# Mutations in a minibinder against a bacterial conjugal transfer protein

Target, a bacterial conjugal transfer protein: MFNDWFVLLKKLSKNNYSTKDIICPECGQKNIECIFVGNSTTHIGYLPIWCRSCNKGIQISRVEIPKKVNMIEFGDLEAIKNMIPSFEHIVPK

Starting minibinder: GLRILLYDKDGNLVAKVDVSDLTEKQMAIIMLNTKEEAKNPEEAAQKPKSDLSKEEWKKILSQ

Here is the predicted structure of the unmutated complex.
Amino acid sequence: MFNDWFVLLKKLSKNNYSTKDIICPECGQKNIECIFVGNSTTHIGYLPIWCRSCNKGIQISRVEIPKKVNMIEFGDLEAIKNMIPSFEHIVPK
Amino acid sequence: GLRILLYDKDGNLVAKVDVSDLTEKQMAIIMLNTKEEAKNPEEAAQKPKSDLSKEEWKKILSQ
């Protein structure tokens, strides 16, 4: 359900985006991943959050990227391709 | 927390909102109305926009 992913997003925003102990709300596995993608000059971009087991997640567009987190540049197409799978976006009803 | 930038139909920034301050309903409306996704630097340079006017965003955020 979308609300479970929204709760998960709020948790990540409070724990510096550490996915170590985060359980997927769809399949129950500890396989959540996330990484900011954006412009390192403006610190604006998007945040995909997904489960590598069931390939479901959310993507939050137009976010401010915190200064102290790892991020991928928009132009680094190899990194984007290698690190972020095509996953099913869970959306609100 | 995480701040989301909200833009109107014309690409003007209306608000920056922290996800921790949003209700589920507000977040749902944001997710359903922020559909443009930057895939590369050229798209990232384009003005973002949404399906909602500035007045509509203000109403939603004042709930």

All structures were modelled, and each mutation's effect on binding was computed rather than measured.

## Strand 1, helix 1 and nearby loops

Binder mutations Arg3Asn and Val19Asn were predicted to be harmless, and the starting design remained the reference. In strand 1, Asn3 kept the backbone pairing with target Glu64 and replaced the arginine's salt bridge and packing with a hydrogen bond. Loop residue Asn19 lay against target Leu9, as the valine had.

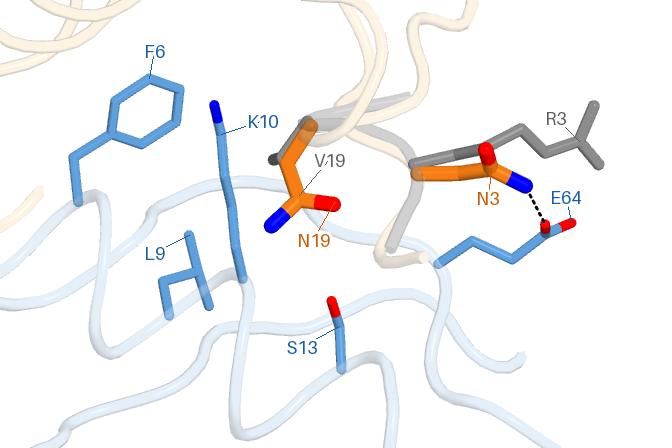
Arg3Asn and Val19Asn near target Glu64 and Leu9, with old side chains gray, new ones orange and target residues blue. Here and below, any dashes link polar atoms that lie close in one sampled model; the description keeps to bonds found in a majority of the models.

Tyr7Leu with Leu32Gln left the modelled interaction about the same, and the pair was not kept. Leu7, in strand 1, packed against target Arg62, which the tyrosine had only grazed. In helix 1, Gln32 preserved the contact with target Pro92 and added a hydrogen bond to the target's Lys93 backbone.

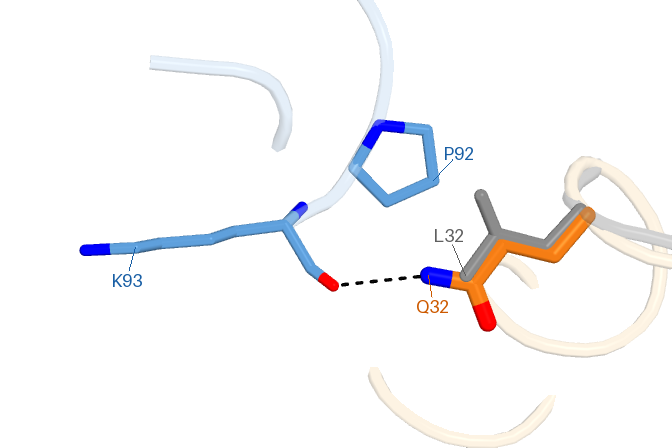
Leu32Gln beside target Pro92 and Lys93.

The helix 1 variant carrying Glu24Met and Met27Arg was a poorer predicted binder and was dropped. Met24 still touched target Asn3. Met27 had rested on target Phe2, Phe6 and Ile60, whereas Arg27 retained only Phe6 and approached the target's positively charged Lys10. Lost hydrophobic packing and charge repulsion were plausible causes, although neither mutation was tested alone.

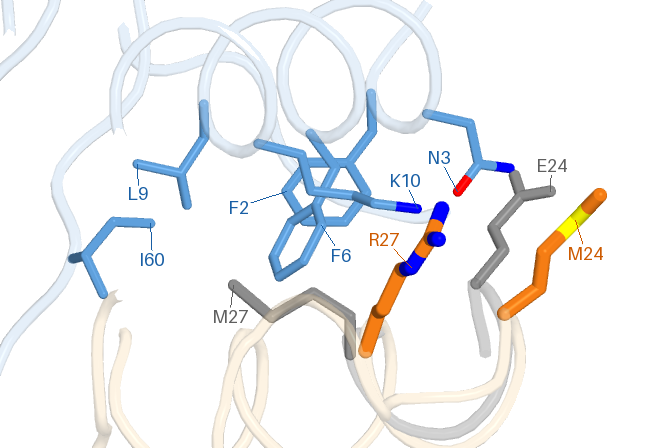
Met27Arg and Glu24Met with target Phe2, Asn3, Phe6, Lys10 and Ile60.

Leu2Arg with Met31Asp was predicted to be severely damaging and was discarded. Loop residue Leu2 had contacted target Phe36 and Val63, and Met31 in helix 1 had covered target Phe2, Ile60 and Pro92. The variant could not be placed reliably on the target, so its contacts were unknown. Either charge might have been costly against these nonpolar surfaces.

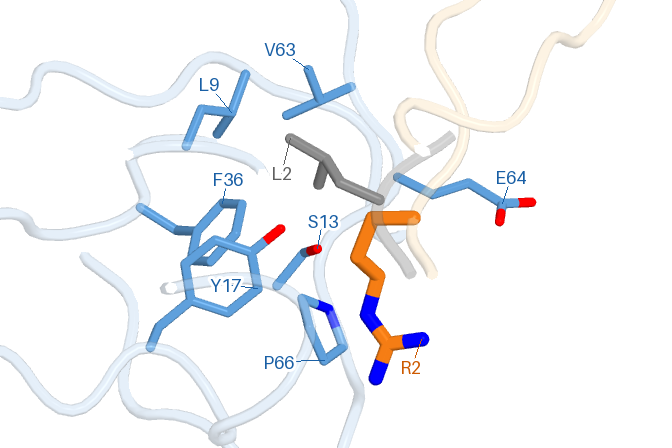
Leu2Arg with target residues including Phe36 and Val63.

With Ile4Trp, in strand 1, the modelled interaction got weaker, and the isoleucine stayed. The tryptophan kept the contact with target Ile60, reached target Val63 and hydrogen-bonded to the target's Ser61 backbone. However, binder Met27 lost touch with Ile60, suggesting that the bulky ring disturbed neighbouring packing.

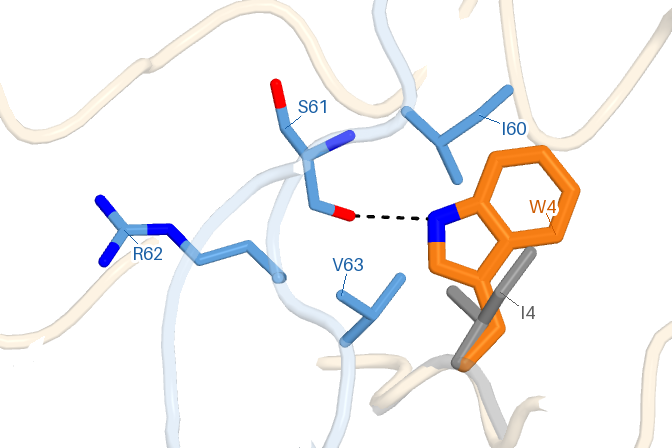
Ile4Trp beside target Ile60, Ser61 and Val63.

## Contacts around target Ser61 and Arg62

Glu37Thr, in helix 1, was predicted to be tolerated but was not adopted. The glutamate had hydrogen-bonded to target Gln59, while the shorter threonine merely brushed target Arg62. That hydrogen bond therefore appeared dispensable.

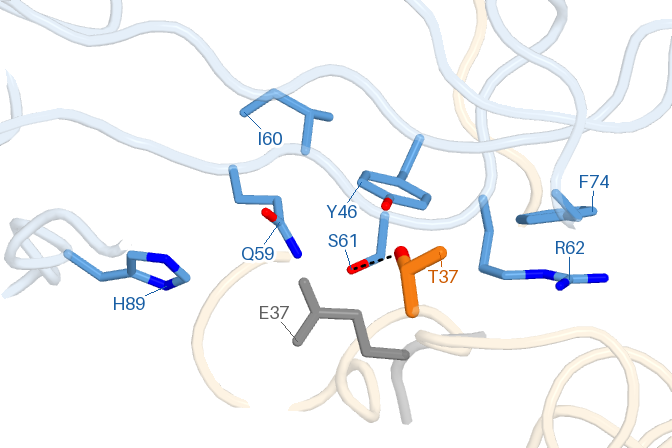
Glu37Thr near target Gln59, Ser61 and Arg62.

Glu36Tyr with Ala44Arg was expected to bind much like the reference, which stayed in place. Glu36, in helix 1, had scarcely reached target Ser61 and Arg62, whereas Tyr36 settled against target His89. In helix 2, Arg44 gave up the alanine's packing on target Phe74 and only skimmed target Gln59 and Arg62. A gain and a loss may have cancelled.

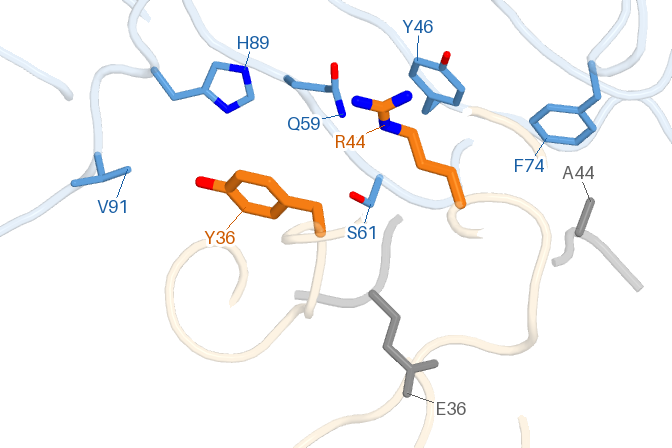
Glu36Tyr and Ala44Arg with target Gln59, Ser61, Phe74 and His89.

Thr34Gln, in helix 1, was predicted to be advantageous, and this variant became the reference. The threonine had made only marginal contact with target Ser61 and Arg62. The longer glutamine packed against Ser61 and hydrogen-bonded to its backbone, probably because its amide could span the gap. Binder Ala38, Pro41 and Glu42 also gained contacts with target Gln59, Tyr46 and Phe74, respectively.

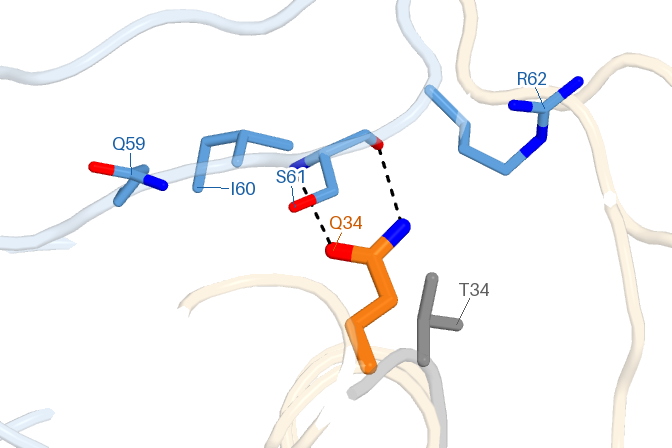
Thr34Gln beside target Ser61 and Arg62.

Tyr7Asp, in strand 1, was predicted to be harmless and was not retained. In the new reference the tyrosine lay against target Arg62, and the aspartate formed a salt bridge with it instead. Packing and charge pairing seemed roughly interchangeable here.

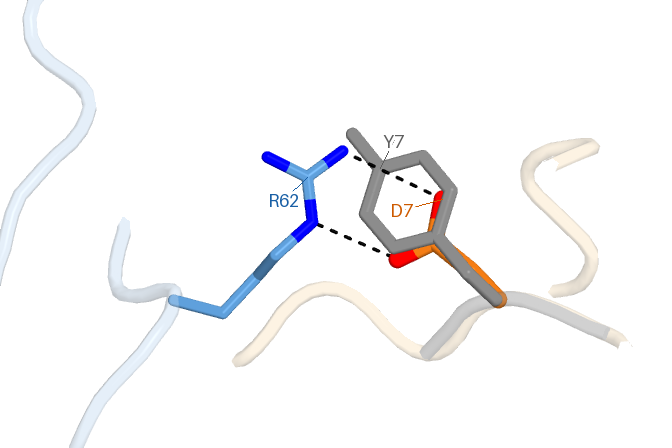
Tyr7Asp beside target Arg62.

## Strand and helix contacts across the interface

Combining Ile4Leu with Glu42Ile barely altered the modelled interaction, so the reference stood. Leu4 loosened the strand 1 contact with target Ile60, while Ile42 in helix 2 rested on target Phe74 as the glutamate had. Binder Met27 again lost Ile60, so that loss alone was unlikely to explain the earlier result with tryptophan.

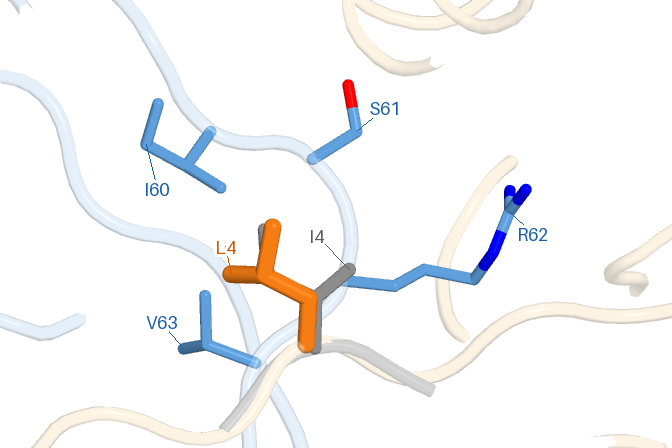
Ile4Leu near target Ile60, Arg62 and Val63.

The helix 1 pair Glu24Val and Glu37Leu was predicted to be tolerated and was set aside. Val24 touched target Phe6 in addition to target Asn3. Leu37 packed against target Arg62, which the glutamate hardly reached in this reference. The added nonpolar contacts brought no evident benefit.

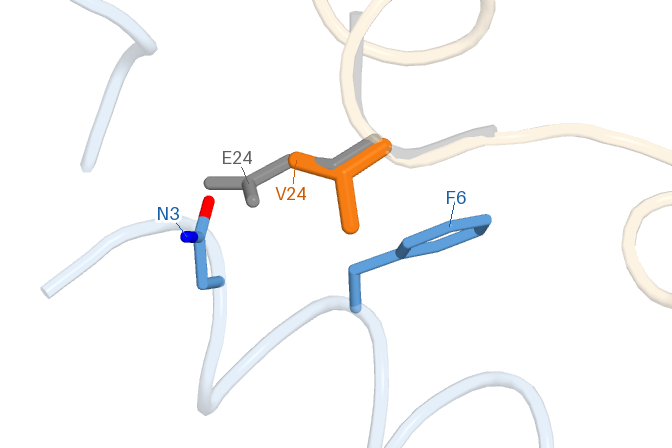
Glu24Val beside target Asn3 and Phe6.

Ala45Glu, in helix 2, gave a comparable predicted binder and was not adopted at this point. The glutamate preserved the alanine's contact with target Phe74 and extended to target Ile44, but its charge found no salt-bridge partner.

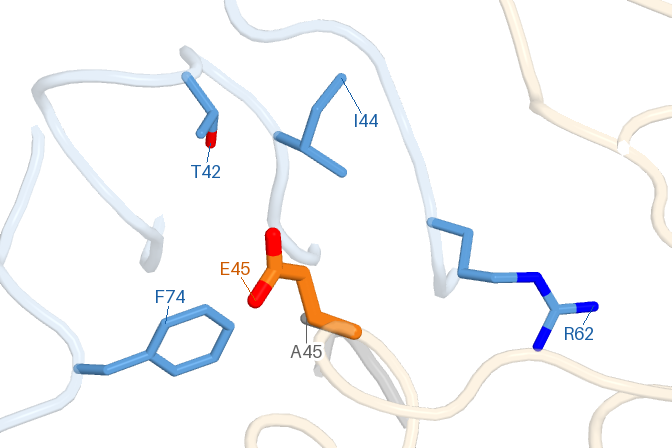
Ala45Glu with target Ile44, Arg62 and Phe74.

Lys16Arg, in strand 2, was expected to make little difference, and the lysine was kept. Both side chains formed a salt bridge with target Glu64, suggesting that either positive group served.

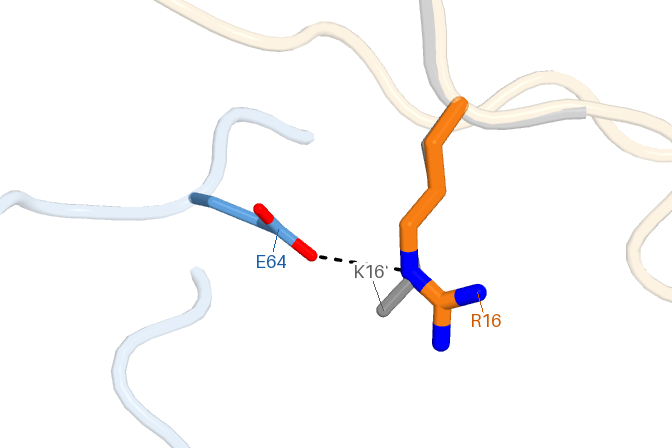
Lys16Arg beside target Glu64.

## Helix contacts near target Tyr46, Gln59 and Arg62

Pro41Lys, in helix 2, was predicted to be harmful and was rejected. The proline had packed against target Tyr46, whereas the lysine made no lasting contact with the target. Binder Ala38 also lost its backbone hydrogen bond to target Gln59. The compact, rigid proline may have both fitted the aromatic surface and shaped this part of the binder.

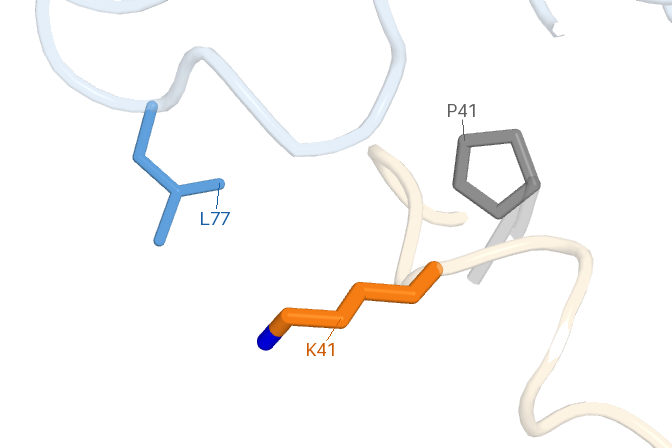
Pro41Lys, with the old binder laid onto the new pose and target Leu77 drawn.

Ala38Ile, in helix 1, left predicted binding essentially unchanged and was not carried forward. The alanine's backbone hydrogen bond to target Gln59 gave way to isoleucine packing on target His89, apparently an even trade.

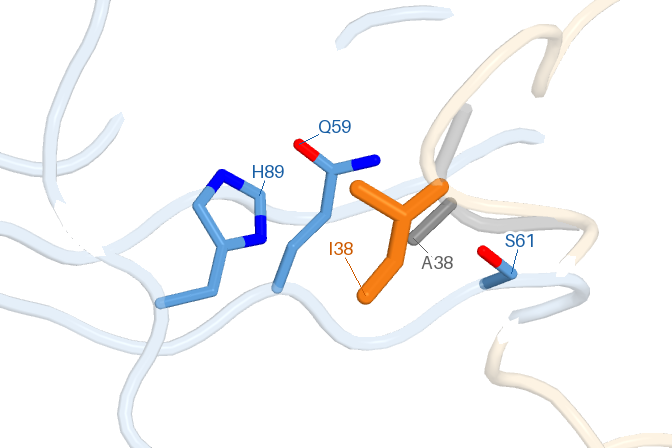
Ala38Ile near target Gln59, Ser61 and His89.

With Glu37Asp, in helix 1, the modelled interaction got stronger, and the variant took over as the reference. The glutamate had only brushed target Ser61 and Arg62, but the aspartate packed on Ser61 and formed a salt bridge with Arg62, although binder Ala38 lost its bond to target Gln59. Threonine and leucine had brought no gain here, which suggested that both a negative charge and a short reach mattered.

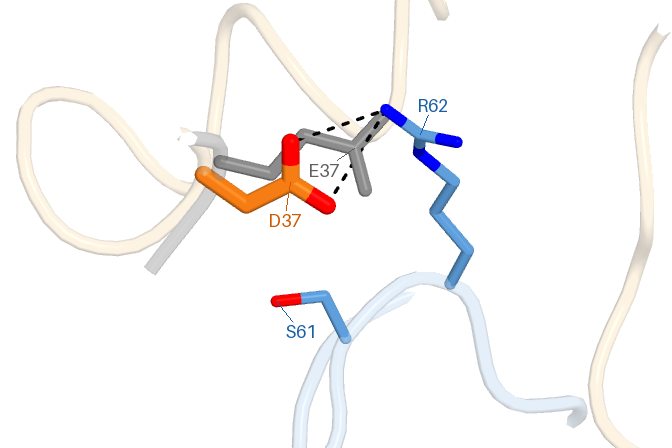
Glu37Asp beside target Ser61 and Arg62.

## Polar and charged contacts

Ser20Asn with Asn33Asp was predicted to be harmless, leaving the reference unchanged. Loop residue Ser20 had grazed target Lys10, whereas Asn20 hydrogen-bonded to target Ser13. In helix 1, Asp33 turned a faint contact with target Arg62 into a salt bridge. The contacts did not explain why these additions yielded no gain.

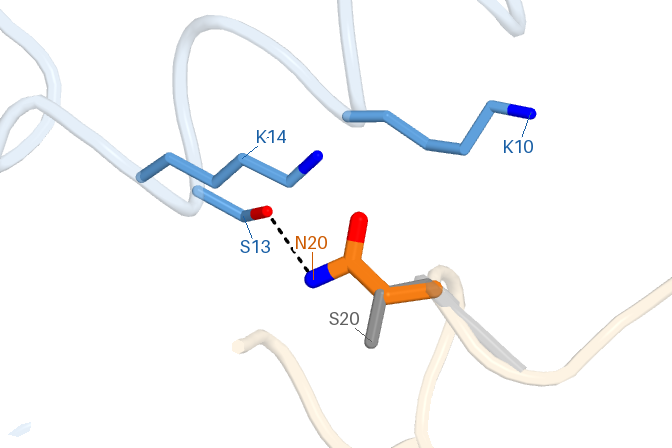
Ser20Asn near target Lys10, Ser13 and Lys14.

The variant with Arg3Lys and Pro41Ala was expected to be a weaker binder and was dropped. Lys3 kept the strand's backbone pairing with target Glu64 but lost the salt bridge and packing, while Ala41 still touched target Tyr46. Asn3 had been tolerated without that salt bridge, and Pro41Lys had been harmful alone, so losing the proline may have contributed. The two effects were not separated.

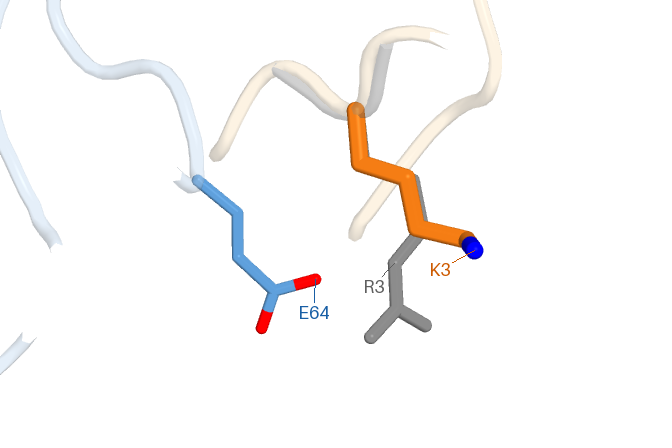
Arg3Lys beside target Glu64.

Ala45Glu with Lys58Leu gave a better predicted binder, and both mutations were kept. In helix 2, Ala45 had contacted only target Phe74. Glu45 also packed on target Gly45, Tyr46, Ser61 and Arg62, forming a salt bridge with Arg62 and a hydrogen bond to its backbone. Position 58, in helix 3, made no persistent target contact with either side chain. The contacts pointed to Glu45, but it had been neutral alone before Asp37 was present, so the gain could have depended on Asp37, Leu58 or both.

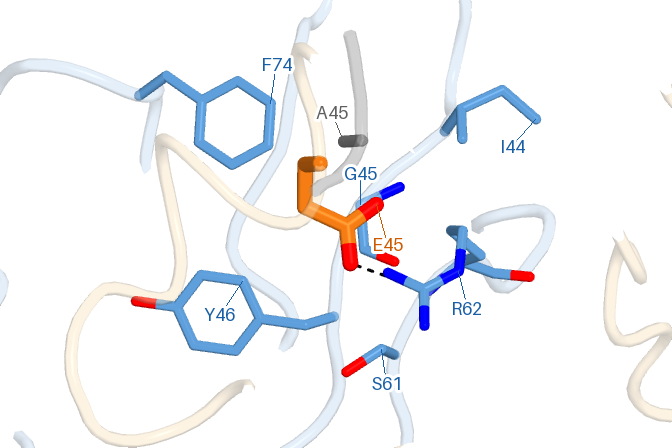
Ala45Glu with target Gly45, Tyr46, Ser61, Arg62 and Phe74.

## The resulting interface

The best design carried Thr34Gln, Glu37Asp, Ala45Glu and Lys58Leu. It was expected to be a far stronger binder than the starting design, and its interface was modelled with confidence.

Final minibinder: GLRILLYDKDGNLVAKVDVSDLTEKQMAIIMLNQKEDAKNPEEAEQKPKSDLSKEEWLKILSQ

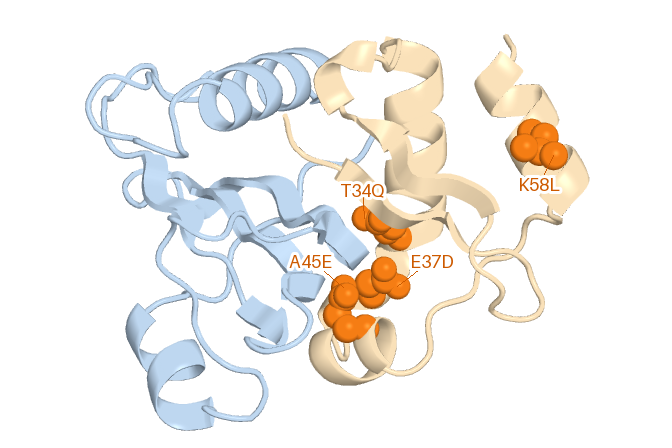
The final complex, with the target pale blue, the binder pale orange and side chains that differ from the start shown as orange spheres.

The predictions favored polar side chains of suitable length around target Ser61 and Arg62: glutamine at binder position 34, aspartate at 37 and, in combination with Asp37 and Leu58, glutamate at 45. Acids at binder positions 7 and 33 also paired with Arg62 without evident benefit, so placement seemed to matter as much as charge.

They also favored preserving the underlying contacts. Binder Arg3 and Leu5 paired through their backbones with target Glu64 and Arg62, and either lysine or arginine at binder position 16 complemented Glu64. Nonpolar binder residues Leu2, Met27 and Met31 together covered target Phe2, Phe6, Phe36, Ile60, Val63 and Pro92. Binder position 4 suited a medium-sized aliphatic residue, and position 41 suited proline against target Tyr46.

The predictions argued against tryptophan at binder position 4, against replacing Pro41 and, on the evidence of paired mutations only, against charges at binder positions 2, 27 and 31.